The target is a helix-turn-helix domain-containing protein from Gammaproteobacteria.

Target sequence: MSNQESYLRLLSESGLTQAQSAELITAVTQRPCSVRTVRSWLADSTKPSARPCPDWAIAALTKGITELSNT

Starting antibody Fv, with the heavy (H:) and light (L:) chains each numbered sequentially: VH: EVQLVESGGALVQPGRSLRLSCAASGFTFSGYEMHWVRQAPGKGLEWVSGISGSGSSTGYADSVKGRFTISRDNAKNSLYLQVNSLRAEDTALYYCVKESFSSSSYSGSPSFLNYWGQGTLVTVSS VL: DIVMTQFPLSLPVTPGEPASISCRSSQSLLLLNVTDLLDWYLQKPGQSPQLLIYLASLRASGVPDRFSGSGSGTDFTLKISRVEAEDVGVYYCMQSLRRATFGQGTRLEIK

Every structure and every change in binding described here is computed, not measured.

Introduced into the starting design, which is the first template, H:phenylalanine 101 to asparagine and L:leucine 58 to threonine produce a predicted loss in binding. In CDR-H3, H:Phe101 lies against the target's Val28, Thr29, Ala59, Ala60 and Lys63 (target residues carry no prefix). Asparagine reaches only Val28, while L:Thr58 in CDR-L2 keeps the leucine's contact with Asp55. Nearby, H:Ser102 and H:Ser107 lose hydrogen bonds to Gln30 and Lys63, although new contacts form with Thr62 and the Val28 backbone. Removing the ring is the likelier cause, but the replacements are not tested separately.

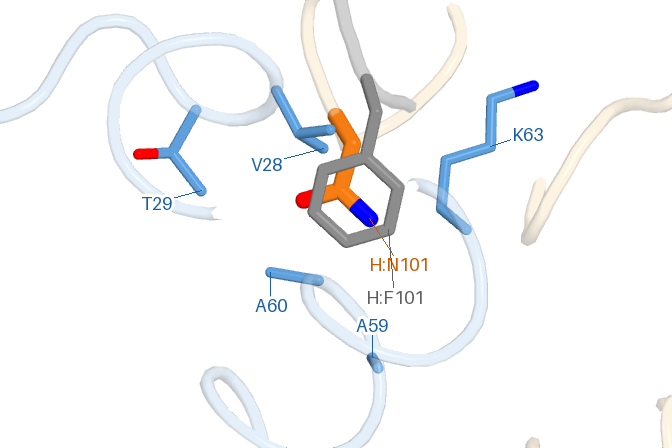
H:phenylalanine 101 to asparagine beside Val28, Thr29, Ala59, Ala60 and Lys63, with the old side chain gray, the new one orange and target residues blue. In every panel, a dashed line is a polar contact in that particular model; a bond that most other predictions lack is treated as absent in the text.

Next to the template, the mutant with H:phenylalanine 101 to arginine and L:leucine 58 to isoleucine is predicted to bind far worse. It cannot be placed reliably on the target, so its contacts are unknown. Isoleucine is a conservative substitute, whereas arginine would bring a positive charge to a largely nonpolar patch bordered by Lys63, making it the more plausible culprit.

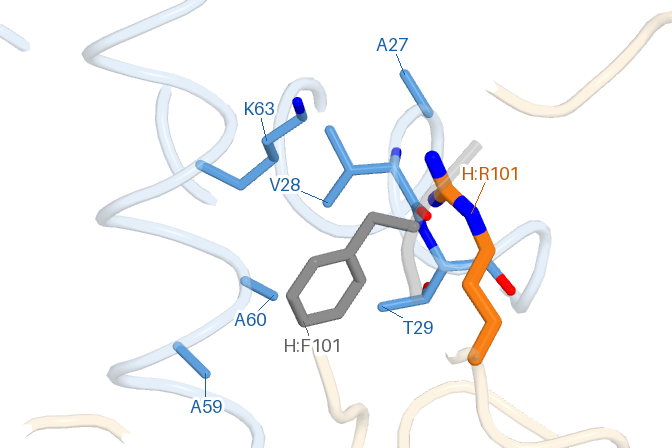
H:phenylalanine 101 to arginine, laid onto the template's pose near Val28, Ala59 and Lys63.

L:leucine 55 to phenylalanine is expected to lower affinity greatly. This CDR-L2 leucine rests against Ile58 and Ala59 in the target's C-terminal helix, and the mutant yields no dependable complex. Both side chains are hydrophobic, so the difficulty is probably the size and shape of the ring.

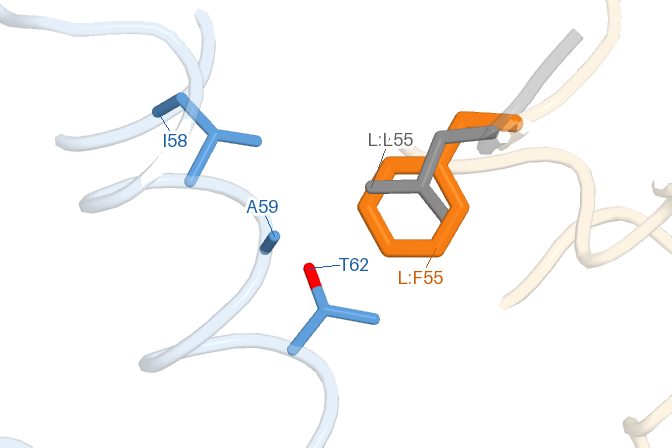
L:leucine 55 to phenylalanine beside Ile58, Ala59 and Thr62.

Introduced into the template, H:serine 105 to asparagine produces no appreciable change in predicted binding. This CDR-H3 serine hydrogen-bonds to Glu67 through both backbone and side chain, while asparagine only grazes Glu67 and Thr71. The salt bridge from H:Glu33 to Lys63 also disappears. These interactions appear dispensable, perhaps because neighboring residues still engage Glu67 and Lys63. The template keeps its serine.

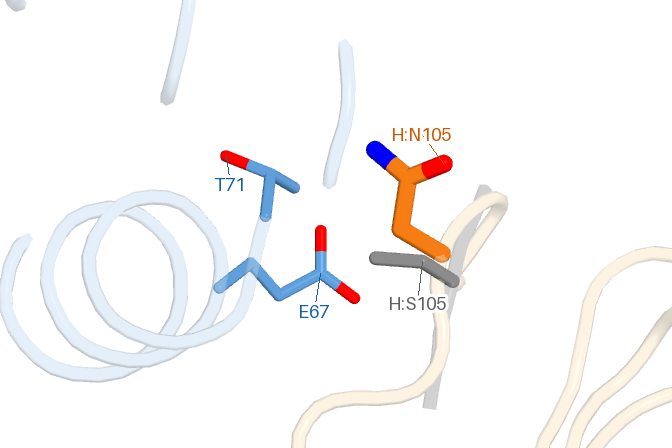
H:serine 105 to asparagine beside Glu67 and Thr71.

Next to the template, the H:phenylalanine 101 to valine mutant is predicted to bind far worse, and no trustworthy binding mode emerges. Valine is nonpolar but probably too short to span the surface from Val28 to Lys63. Hydrophobicity alone does not seem sufficient here.

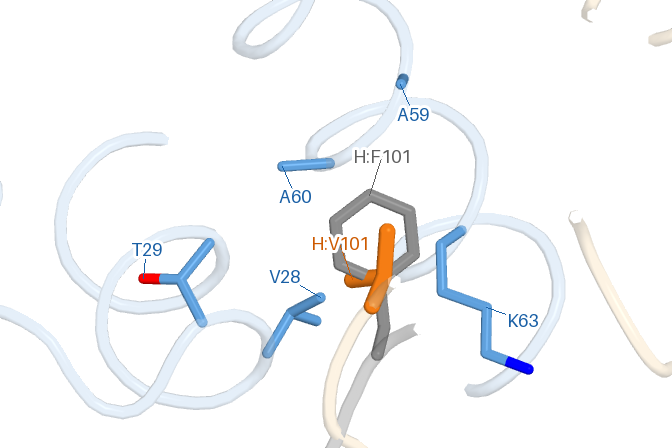
H:phenylalanine 101 to valine beside Val28, Thr29, Ala59, Ala60 and Lys63.

H:phenylalanine 101 to asparagine, paired with H:glycine 108 to leucine, is expected to lower affinity sharply. The mutant has no reliable orientation on the target. H:Gly108 merely brushes Asn70 in the template, but glycine permits backbone angles that leucine disfavors. Because the earlier H:Asn101 mutant suffered less, the leucine may add strain to CDR-H3.

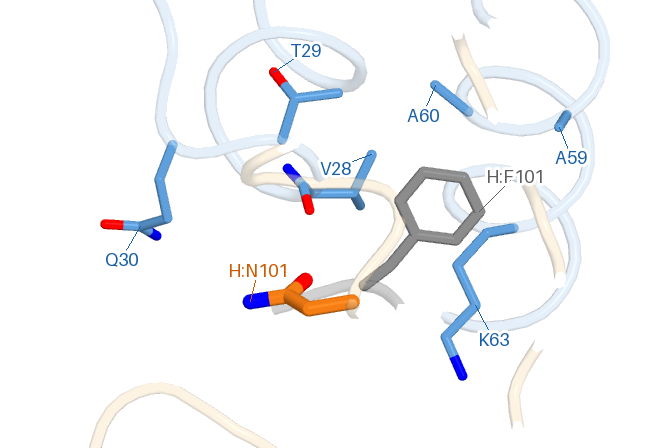
H:phenylalanine 101 to asparagine, laid onto the template's pose near Val28, Gln30, Ala59 and Lys63.

Introduced together, H:serine 102 to arginine and L:leucine 55 to arginine produce a large predicted loss in binding. In the template, H:Ser102 of CDR-H3 fits against Val28 and Gln30, hydrogen-bonding to both, and L:Leu55 covers Ile58 and Ala59. The mutant's contacts cannot be modelled with confidence. A long, charged side chain could disrupt either close fit.

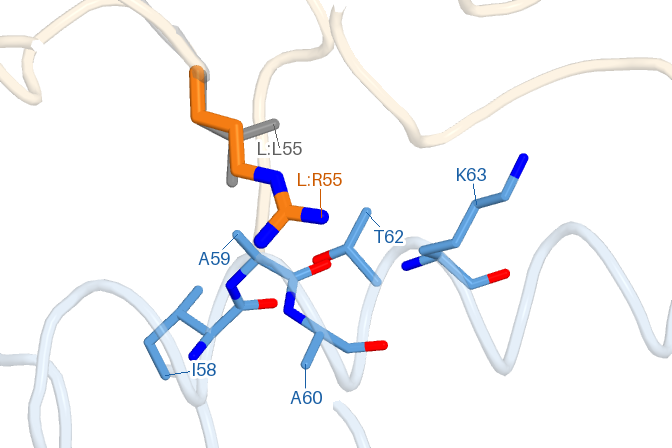
L:leucine 55 to arginine, laid onto the template's pose near Ile58, Ala59 and Thr62.

Next to the template, the H:serine 104 to aspartate mutant is predicted to bind worse. This CDR-H3 serine hydrogen-bonds to Glu67 with its backbone and hydroxyl. Aspartate makes no lasting contact, and H:Ser102 loses its packing against Val28. The likely explanation is that a hydrogen-bond donor has given way to a carboxylate that repels Glu67.

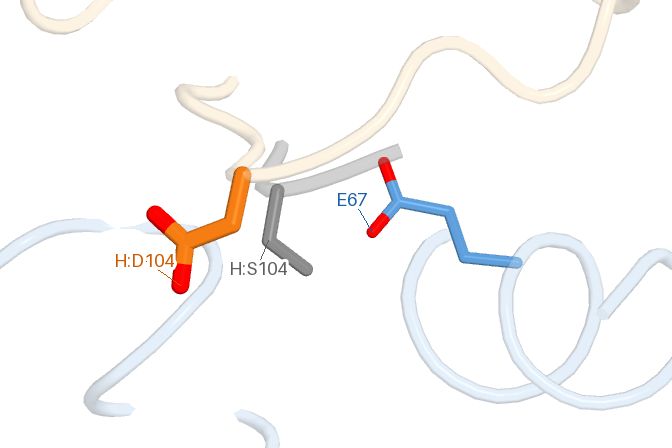
H:serine 104 to aspartate beside Glu67.

H:proline 110 to alanine, with L:leucine 58 to methionine, is expected to raise affinity. The longer, flexible methionine retains the contact with Asp55 and extends to the nonpolar Ile58. Neither proline nor alanine at H:110 touches the target consistently, though removing proline could relax CDR-H3. Either replacement may contribute, and both enter the template.

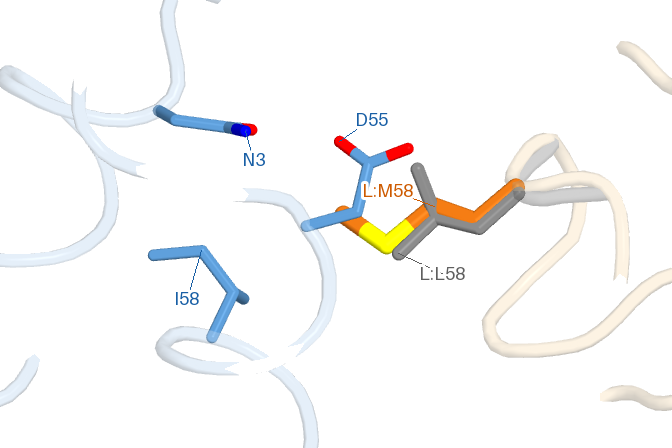
L:leucine 58 to methionine beside Asn3, Asp55 and Ile58.

Introduced into this new template, H:serine 105 to aspartate and L:leucine 32 to threonine produce a large predicted loss in binding. No credible complex is obtained. Position H:105 tolerates asparagine, but aspartate would set a negative charge beside the serine's partner, Glu67. In CDR-L1, threonine would offer less nonpolar surface where leucine meets Glu13, Ser14 and Ile65. The two effects cannot be separated.

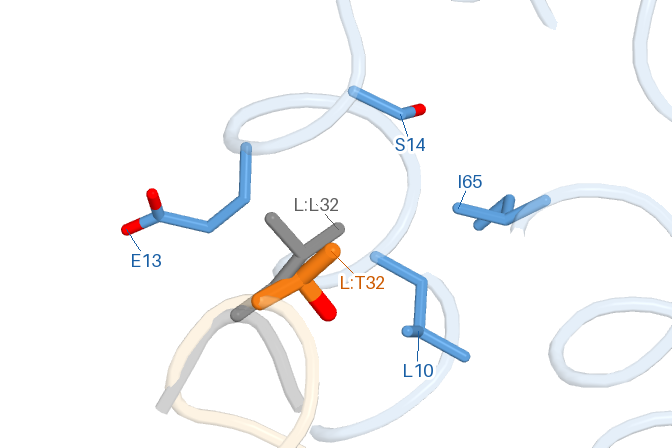
L:leucine 32 to threonine beside Leu10, Glu13, Ser14 and Ile65.

Next to the template, the L:threonine 35 to aspartate mutant is predicted to bind far worse. This CDR-L1 threonine hydrogen-bonds to Thr62, and the mutant's position on the target is uncertain. Aspartate can accept a hydrogen bond, but shielding its charge from water near Leu10 and Ile58 would probably be costly.

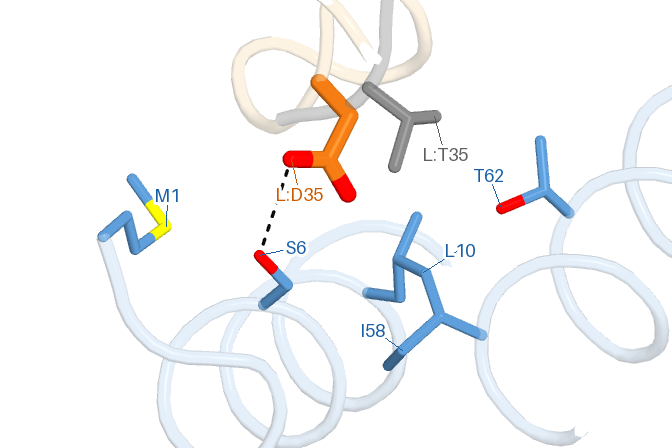
L:threonine 35 to aspartate beside Ser6, Leu10, Ile58 and Thr62.

H:serine 102 to alanine is expected to raise affinity. In the current template, the serine hydrogen-bonds to Gln30 and the Ala27 backbone. Alanine gives up those bonds, keeps the main-chain hydrogen bond to Val28, and fits against both Val28 and Gln30. A methyl group apparently suits this spot better than a hydroxyl, which must shed water to bind. The alanine is carried forward.

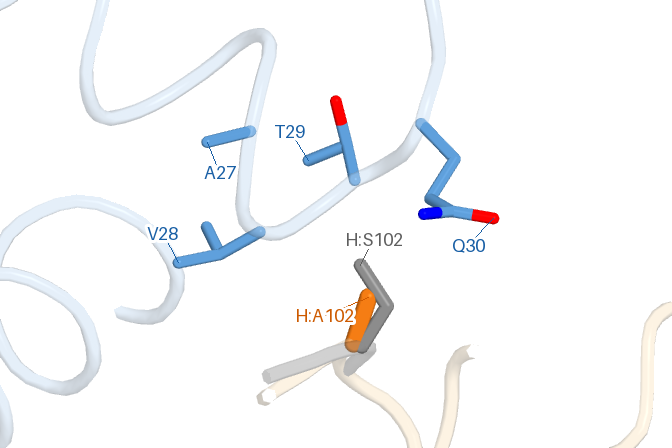
H:serine 102 to alanine beside Ala27, Val28, Thr29 and Gln30.

Introduced into the template, L:leucine 37 to phenylalanine produces a predicted loss in binding. This CDR-L1 leucine scarcely reaches Thr62, whereas the ring sits against it, and L:Leu32 and L:Thr35 gain packing with Leu10 and Thr62. However, H:Phe112 loses Ala59, L:Leu55 loses Ile58, and the H:Glu33 salt bridge to Lys63 breaks. The added bulk may shift the target, improving one contact at the expense of others.

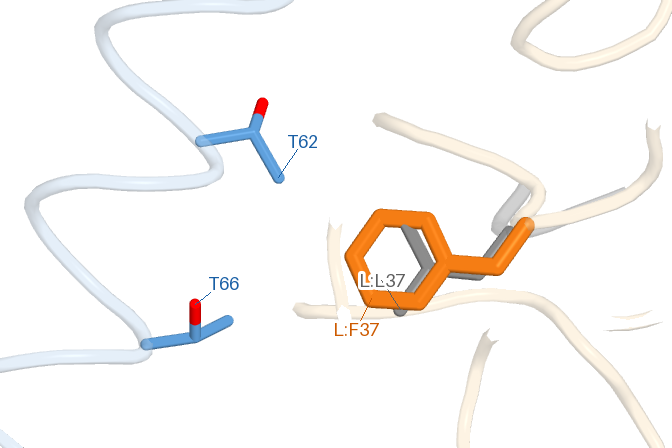
L:leucine 37 to phenylalanine beside Thr62 and Thr66.

Next to the template, the H:phenylalanine 101 to tryptophan mutant is predicted to bind far worse. Tryptophan still meets Val28, Thr29 and Ala59 but loses Ala60 and Lys63, and H:Ala102 no longer packs against Val28. The larger ring probably cannot seat fully. Together with the valine result, this suggests a site closely matched to phenylalanine.

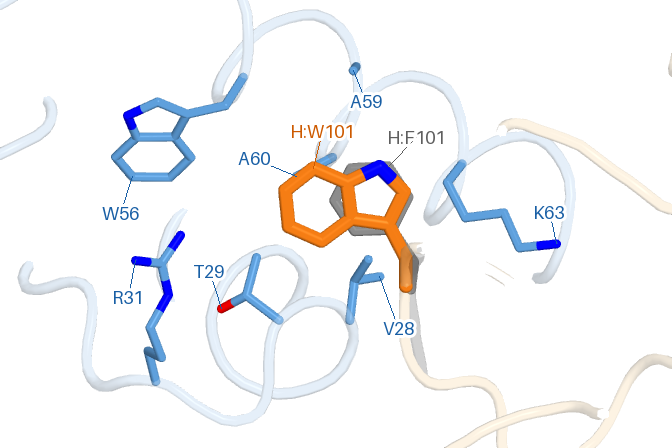
H:phenylalanine 101 to tryptophan beside Val28, Thr29, Ala59, Ala60 and Lys63.

The combination of H:glycine 31 to asparagine, H:serine 57 to glycine, H:serine 107 to threonine and L:leucine 31 to phenylalanine is expected to raise affinity. None of the heavy-chain residues replaced has a persistent contact in the current template. Now H:Asn31 in CDR-H1 hydrogen-bonds to Gln30, and H:Thr107 in CDR-H3 lies against Glu67, with a backbone hydrogen bond to Asn70. H:Gly57 in CDR-H2 remains uninvolved. In CDR-L1, where leucine only skims Thr62 and Thr66, L:Phe31 covers both and reaches Ile65. The gain plausibly comes from engaging underused surface, but no single replacement can be credited. All four join the template.

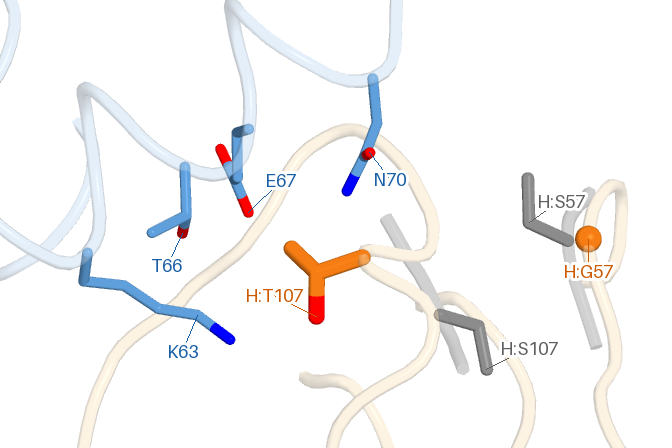
H:serine 107 to threonine and H:serine 57 to glycine, shown with Lys63, Thr66, Glu67 and Asn70.

Introduced into the template, L:threonine 35 to valine produces essentially no net change in predicted binding. Valine has nearly the same shape but cannot hydrogen-bond to Thr62, and it only lightly touches that residue and Ile58. The bond therefore seems to add little, which suggests that aspartate's charge or shape caused the earlier loss. Threonine is retained.

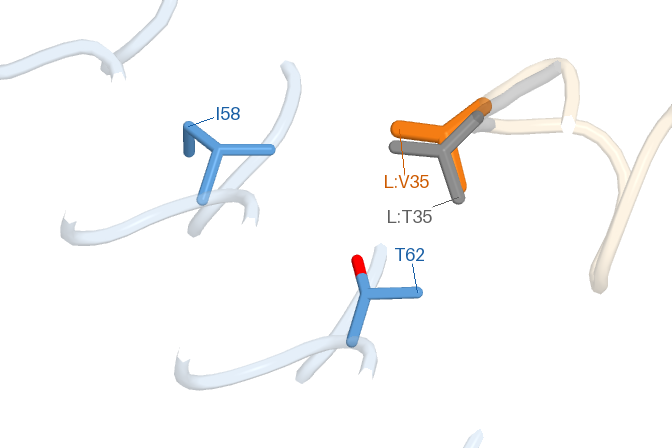
L:threonine 35 to valine beside Ile58 and Thr62.

Next to the template, the mutant with H:serine 109 to glycine and L:alanine 100 to proline is predicted to bind far worse. No convincing complex forms in the model. Neither original residue touches the target consistently, so contacts do not explain the result. Glycine may loosen CDR-H3, or proline may distort CDR-L3.

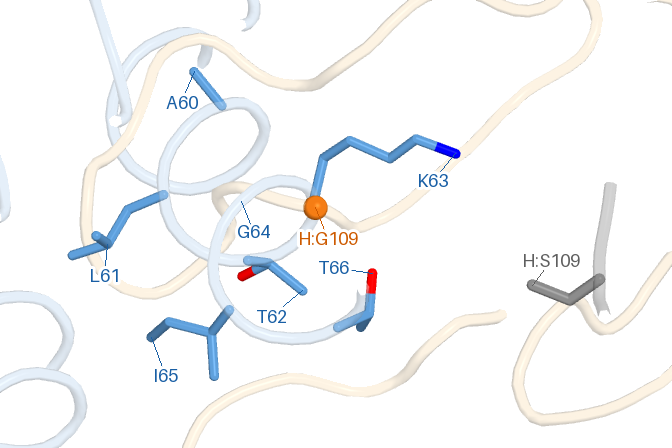
H:serine 109 to glycine, laid onto the template's pose, with target residues Ala60 through Thr66.

H:serine 109 to glycine, combined with L:alanine 60 to phenylalanine, is expected to lower affinity greatly. L:Ala60 in CDR-L2 also lacks a regular target contact, and again the mutant cannot be positioned reliably. The shared glycine hints that H:Ser109 supports the shape of CDR-H3, although it is never replaced alone.

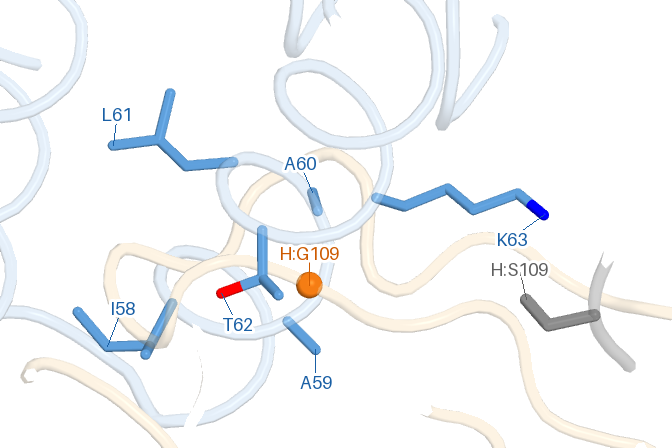
H:serine 109 to glycine, laid onto the template's pose, with target residues Ile58 through Lys63.

The best design overall is the template carrying H:Asn31, H:Gly57, H:Ala102, H:Thr107, H:Ala110, L:Phe31 and L:Met58. It is predicted to bind far better than the starting antibody, with a confidently modelled interface.

Final sequence: VH: EVQLVESGGALVQPGRSLRLSCAASGFTFSNYEMHWVRQAPGKGLEWVSGISGSGSGTGYADSVKGRFTISRDNAKNSLYLQVNSLRAEDTALYYCVKESFASSSYTGSASFLNYWGQGTLVTVSS VL: DIVMTQFPLSLPVTPGEPASISCRSSQSLLFLNVTDLLDWYLQKPGQSPQLLIYLASMRASGVPDRFSGSGSGTDFTLKISRVEAEDVGVYYCMQSLRRATFGQGTRLEIK

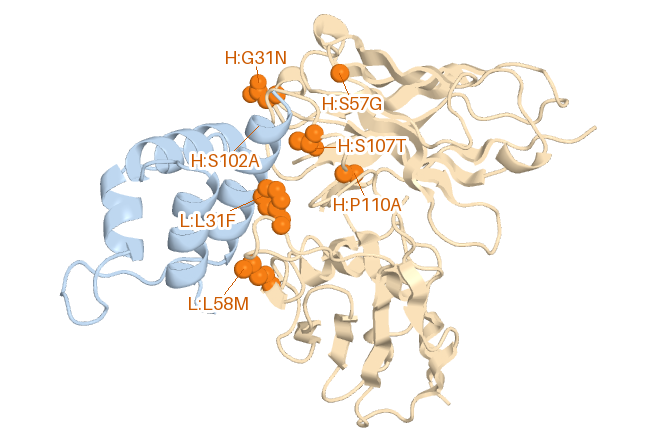
The whole final complex, with the target pale blue, the binder pale orange and side chains that differ from the start as orange spheres.

Against this target, the predictions favor nonpolar side chains of well-matched size. The clearest preference is for phenylalanine at H:101, bridging Val28 and Thr29 to Ala59, Ala60 and Lys63. Beside it, alanine at H:102 preserves the backbone bond to Val28. Along the target's C-terminal helix, the favored design places leucine at L:55 against Ile58 and Ala59, with L:Tyr54 and H:Phe112 also meeting Ala59. L:Met58 and L:Phe31 extend this coverage, though each is supported only in combination with other replacements. L:Leu32 and L:Val34 reach the N-terminal helix, and L:35 accepts a small, uncharged threonine or valine.

The favored polar contacts are H:Glu99 with Lys63, H:Asn31 with Gln30, H:Ser103 and H:Ser104 with Glu67, and the H:Thr107 backbone with Asn70. The predictions argue against aspartate at H:104 or L:35, aromatic bulk at L:37 or L:55, and either shrinking or enlarging H:Phe101. More tentatively, they also disfavor aspartate at H:105, arginine at the nonpolar contacts, and replacing H:Gly108 or H:Ser109, which may help hold CDR-H3 in shape.